# Shaping a minibinder against nitrogen regulatory protein P-II

The target is nitrogen regulatory protein P-II, a signalling protein that helps control nitrogen metabolism. Its binding site here combines the edge of a beta strand, the loop leading into it and a neighbouring helical surface.

Target sequence: MHHRKRIEIVVERVRADDVTDLLDRLGATGWTILPVLSGRGRRGVRLGGDLSGVLDNVVIVCIASEAVTARVLDASDELLGARPAIVSITDCTVLRADHF

Starting sequence of the 83-residue minibinder: MEIRYAVKSFPDGENKLIVKRGDEVRELIFLATKKNYTDEDIQELAREVSEVFGGEKVEVLYHSERAVMYRVGRITIPFFLRR

All structures and outcomes here are computed predictions about the interface, not measurements. Each variant is made from the parent, meaning the best design so far, and is compared with it. Only a variant that ranks higher passes its mutations on.

## The paired strands and their surroundings

What does V7A do in the binder's first strand?

The variant ranks far lower than the parent. Binder Val7 makes a backbone hydrogen bond with target Val87, whereas the alanine variant cannot be placed reliably on the target. Alanine has the same backbone groups, so the cause is probably indirect: valine's branched side chain favors an extended strand and may hold it in shape for pairing.

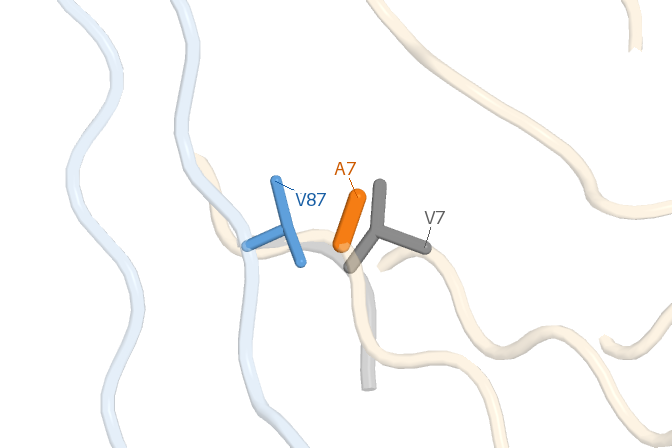
V7A laid onto the parent's pose, with the old side chain in gray, the new one in orange and target Val87 in blue. Only one of the repeated predictions is pictured each time, with dashes for its possible hydrogen bonds; only those that persist from model to model count as bonds in the text.

How does P78Y, in the binder's sixth strand, compare with the parent?

It ranks far lower. Binder Pro78 nestles against target Leu73, Val87 and Ile89, a hydrophobic patch spanning helix and strand. With tyrosine, no dependable binding arrangement is predicted, plausibly because its large ring does not fit where the compact proline sits.

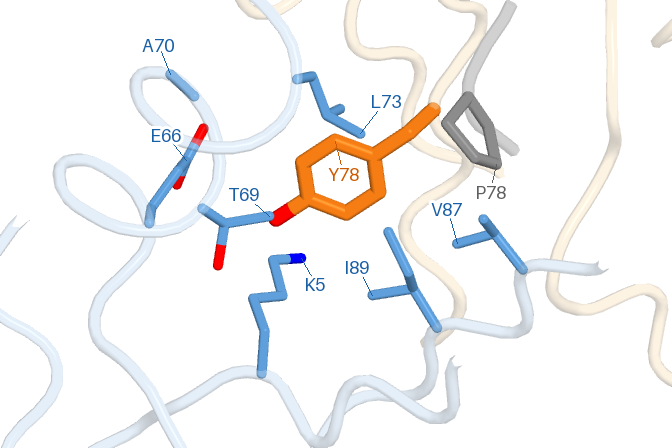
P78Y laid onto the parent's pose, with target residues including Leu73, Val87 and Ile89.

What follows from I75K, earlier in the same strand?

This variant ranks far lower. Binder Ile75 only grazes target Ile89, yet with lysine the binder's position becomes uncertain. So slight a contact does not explain the result, though isoleucine may help support the binder's own sheet.

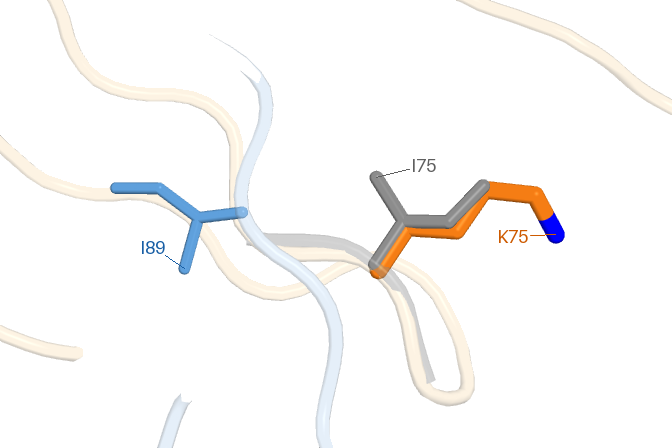
I75K on the parent's pose, shown with target Ile89.

Where does K8M, in the binder's first strand, leave the design?

It ends up ranking far lower. Binder Lys8 lies against target Pro84 and Ile86, and the methionine variant yields no trustworthy complex. Methionine could offer similar nonpolar contact, which suggests that lysine's charged tip also matters, although no target partner for it is evident.

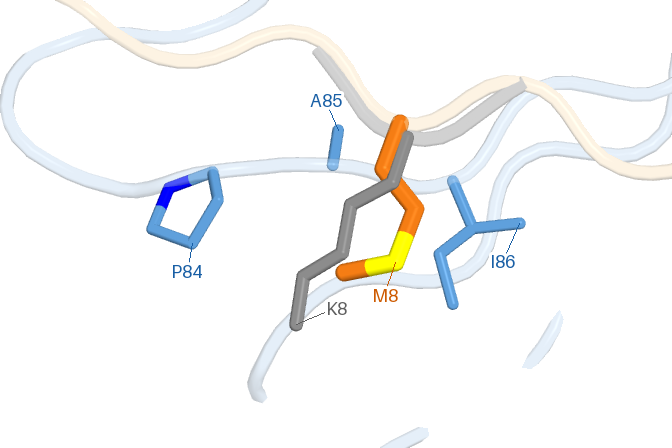
K8M on the parent's pose, with target Pro84, Ala85 and Ile86.

What happens when Y62K and F80Y, in the binder's fourth and sixth strands, come together?

The pair ranks far lower. In the parent, binder Tyr62 rests on target Ala70 and Asp74 and hydrogen-bonds to the latter, while binder Phe80 meets target Leu73, Ser76 and Leu79. The variant has no reliable placement. Losing one aromatic ring or adding a hydroxyl near leucines could each be costly, but their effects cannot be separated.

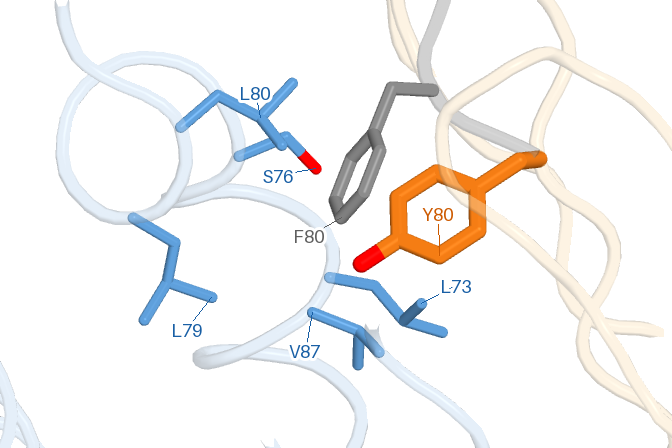
F80Y with target Leu73, Ser76, Leu79, Leu80 and Val87.

How does the design respond to Y5L in its first strand?

It ranks far lower than the parent. Binder Tyr5 contacts target Ser88 and Thr90, and hydrogen-bonds to Ser88 and the backbone of Ile89. With leucine, the prediction settles on no clear complex. A purely nonpolar side chain may be a poor match for this polar stretch of the target.

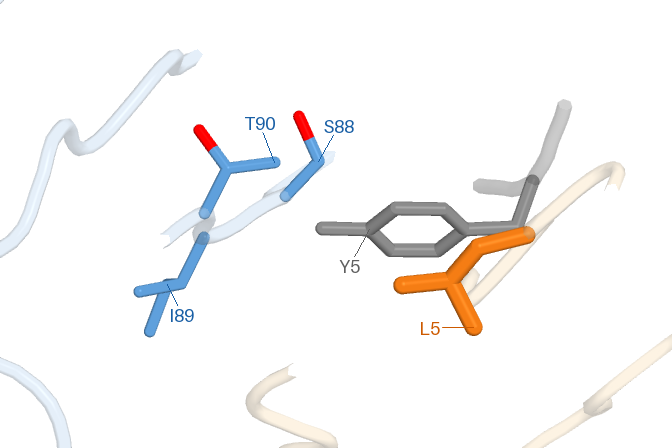
Y5L beside target Ser88, Ile89 and Thr90.

What is the effect of E27K, a charge reversal in the binder's third strand?

The result ranks far lower. Binder Glu27 makes only glancing contact with target Arg42, and the lysine variant cannot be positioned with confidence. Binder Lys16 already lies near that arginine, so another positive charge may turn a weak attraction into added repulsion.

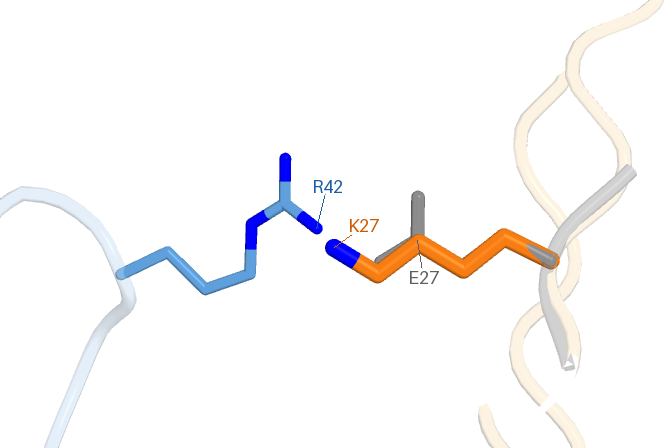
E27K laid onto the parent's pose, with target Arg42.

## The helical surface and the strand edge

How does R66Y fare in the loop between the binder's fourth and fifth strands?

It ranks higher and becomes the parent. Binder Arg66 lies against target Asp74 and forms a salt bridge with Asp77. Tyrosine keeps the Asp74 contact without the bridge, and elsewhere binder Tyr5 loses its hydrogen bond to target Ser88. These losses do not explain the gain, though a rigid ring may sit more steadily on the helix than a flexible arginine.

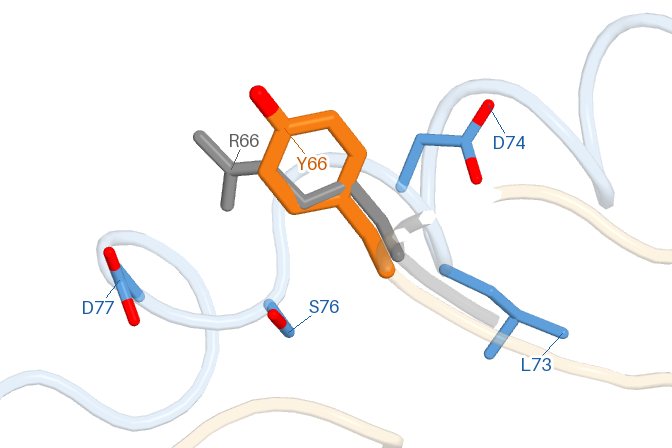
R66Y with target Leu73, Asp74, Ser76 and Asp77.

With R66Y carried forward, what does F80V do in the binder's sixth strand?

The variant ranks far lower. Binder Phe80 covers a largely hydrophobic surface around target Leu73, Ser76 and Leu79, and with valine no convincing complex emerges. The shorter side chain probably cannot reach across this patch.

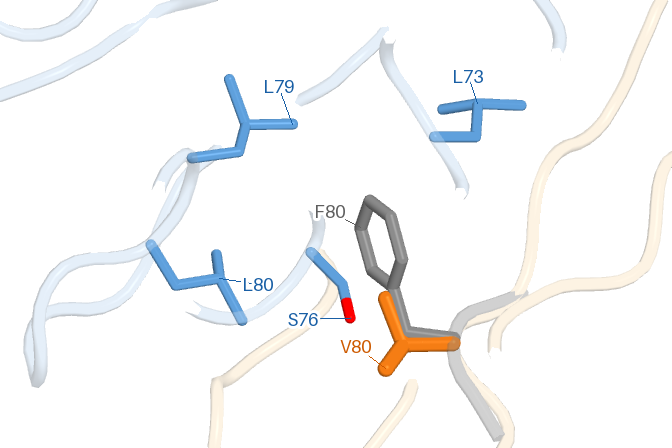
F80V on the parent's pose, with target Leu73, Ser76, Leu79 and Leu80.

Where does Y5T, in the binder's first strand, place the design?

It ranks higher, so Y5T joins R66Y in the parent. Binder Tyr5 touches target Ser88 and Thr90 and hydrogen-bonds to the backbone of Ile89. Thr5 trades all this for a backbone hydrogen bond to target Ser88. Threonine is polar and strongly favors strands, which may explain why it suits this position better than leucine, although leucine is tested on a different parent.

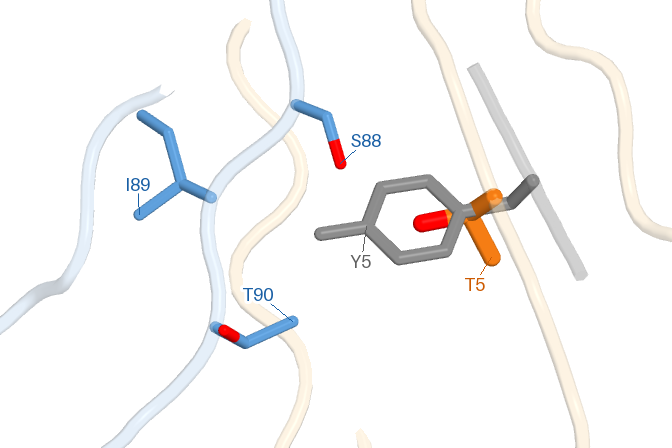
Y5T beside target Ser88, Ile89 and Thr90.

What does F80L bring to this parent's sixth strand?

The design ranks far lower. Binder Phe80 here reaches target Leu73, Ser76, Leu79, Leu80 and Val87, while the leucine variant has no well-defined position on the target. Leucine stays hydrophobic but offers less surface, which this parent may be unable to spare.

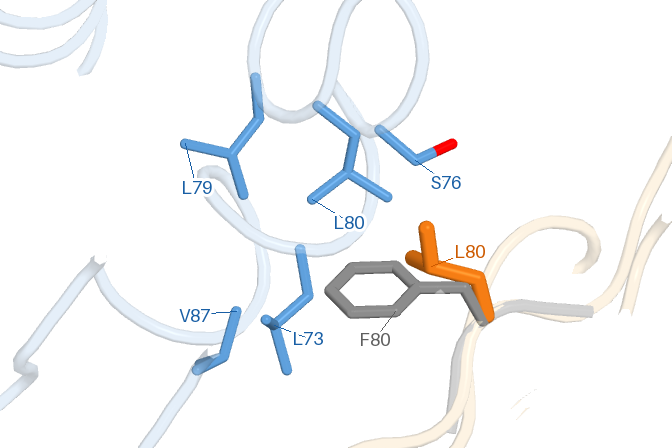
F80L on the parent's pose, with target Leu73, Ser76, Leu79, Leu80 and Val87.

How does L61R, in the binder's fourth strand, turn out?

It ranks far lower than the parent. Binder Leu61 just brushes target Lys5 and Glu66, and arginine leaves the modelled complex uncertain. Those marginal contacts explain little. Repulsion from target Lys5 or a disturbance within the binder is possible.

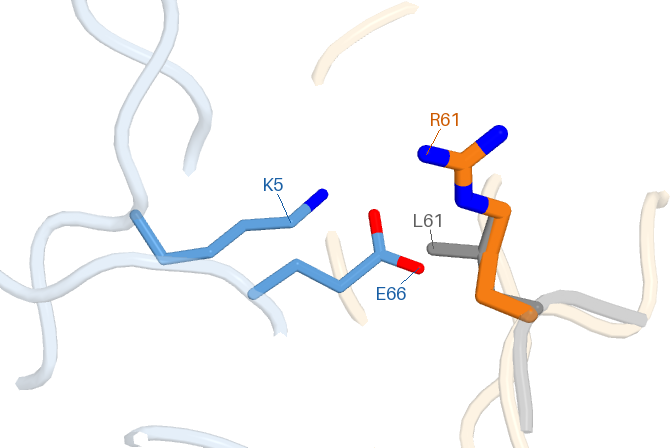
L61R laid onto the parent's pose, with target Lys5 and Glu66.

What comes of combining R74N, in the loop before the binder's sixth strand, with F80L?

The combination ranks higher, and both mutations enter the parent. Binder Asn74 keeps the arginine's backbone hydrogen bond with target Asp91 and also settles against that residue. Binder Leu80 contacts target Leu73, Ser76 and Leu80, giving up phenylalanine's reach to Leu79 and Val87.

Because F80L alone ranks far lower on the same parent, R74N makes the difference between those two variants, perhaps by seating the loop more snugly. R74N is not tested alone, so whether leucine now helps or is merely tolerated remains open.

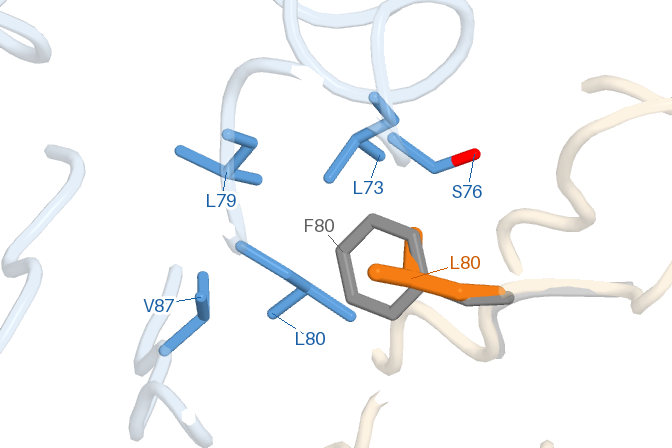
F80L with target Leu73, Ser76, Leu79, Leu80 and Val87.

## The target's helix and adjoining loop

On this new parent, what does Y62R do in the binder's fourth strand?

It ranks far lower. Binder Tyr62 leans on target Ala70 and Asp74 and hydrogen-bonds to Asp74, whereas the arginine variant lacks a dependable placement. Arginine could in principle pair with the aspartate, so the result suggests that tyrosine's ring and hydroxyl suit this spot better than a positive charge does.

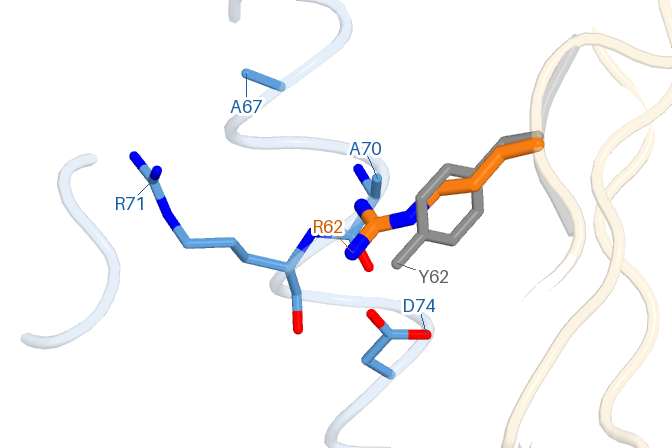
Y62R on the parent's pose, with target Ala67, Ala70, Arg71 and Asp74.

How do F10L and P78R, in the binder's first and sixth strands, perform together?

Together they rank far lower. Binder Phe10 rests against target Pro84, and binder Pro78 against target Leu73, Val87 and Ile89. No reliable complex is predicted once both change. A long, charged arginine in the hydrophobic patch is a plausible cause, consistent with P78Y, but F10L may contribute too.

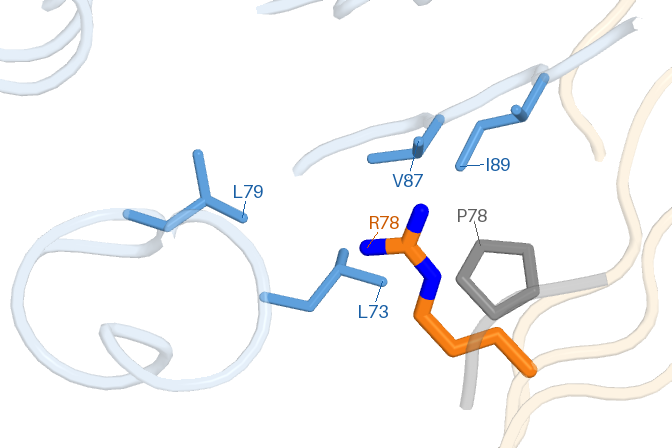
P78R on the parent's pose, with target Leu73, Leu79, Val87 and Ile89.

What happens with K8H in the binder's first strand?

This variant ranks far lower. Binder Lys8 runs alongside target Pro84 and Ile86, and histidine leaves the binder's placement in doubt. Like methionine, histidine lacks lysine's combination of length and steady positive charge, so that combination may be what the position needs.

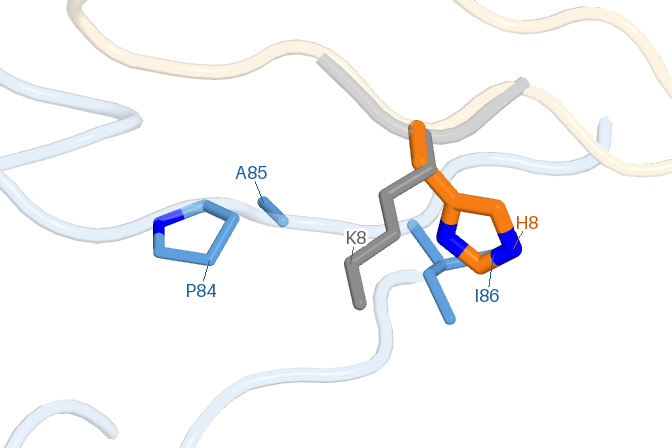
K8H on the parent's pose, with target Pro84, Ala85 and Ile86.

Where does P11K, in the loop after the binder's first strand, rank?

It ranks far lower than the parent. Binder Pro11 fits against Ala82 and Arg83 in the target's loop, and the lysine variant gives no credible arrangement. Lysine may both loosen the binder's turn and bring a repelling charge toward target Arg83.

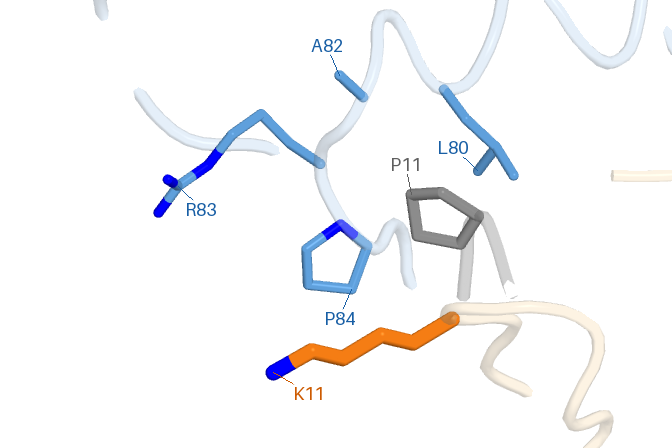
P11K on the parent's pose, with target Leu80, Ala82, Arg83 and Pro84.

How does L61R behave in the fourth strand now that the binder carries R74N and F80L?

Again it ranks far lower. Binder Leu61 still makes only light contact with target Lys5 and Glu66, and arginine again leaves the complex unresolved. The same outcome on two parents hints at a structural role for leucine that its target contacts do not reveal.

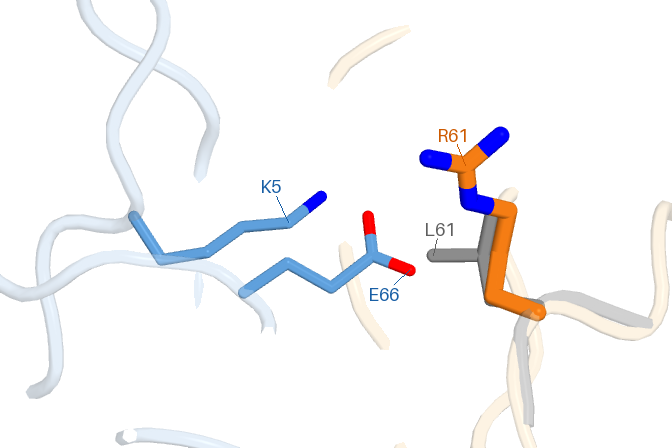
L61R laid onto this parent's pose, with target Lys5 and Glu66.

## The whole interface

The best design carries Y5T, R66Y, R74N and F80L. It ranks far higher than the start, and its interface is predicted with confidence.

Final sequence: MEIRTAVKSFPDGENKLIVKRGDEVRELIFLATKKNYTDEDIQELAREVSEVFGGEKVEVLYHSEYAVMYRVGNITIPFLLRR

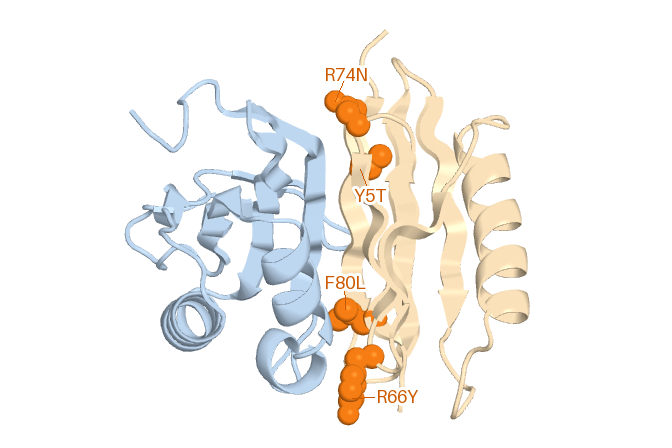
The whole final complex, with the target in pale blue, the binder in pale orange and the side chains that differ from the start as orange spheres.

The predictions favor a binder that pairs its backbone with the target's strand. Binder Ser9, Val7, Thr76 and Asn74 bond in this way to target Ala85, Val87, Ile89 and Asp91, respectively. Strand-forming side chains suit binder positions 5 and 7, with threonine preferred at the polar spot beside target Ser88. Binder Lys8, Phe10 and Pro11 cover the adjoining target loop, where the long lysine and rigid proline outrank their tested replacements.

Around target Leu73, the predictions favor nonpolar side chains: binder Ala67, Met69, a compact Pro78 and, at position 80, phenylalanine, or leucine when Asn74 accompanies it. Near target Asp74 they favor tyrosine over arginine at binder positions 62 and 66, with binder Ser64 adding a hydrogen bond.

They argue against bulk at binder position 78, against shrinking position 7 to alanine or position 80 to valine, and against new positive charges at positions 11, 27, 61, 62 and 75, even where the original residue hardly meets the target.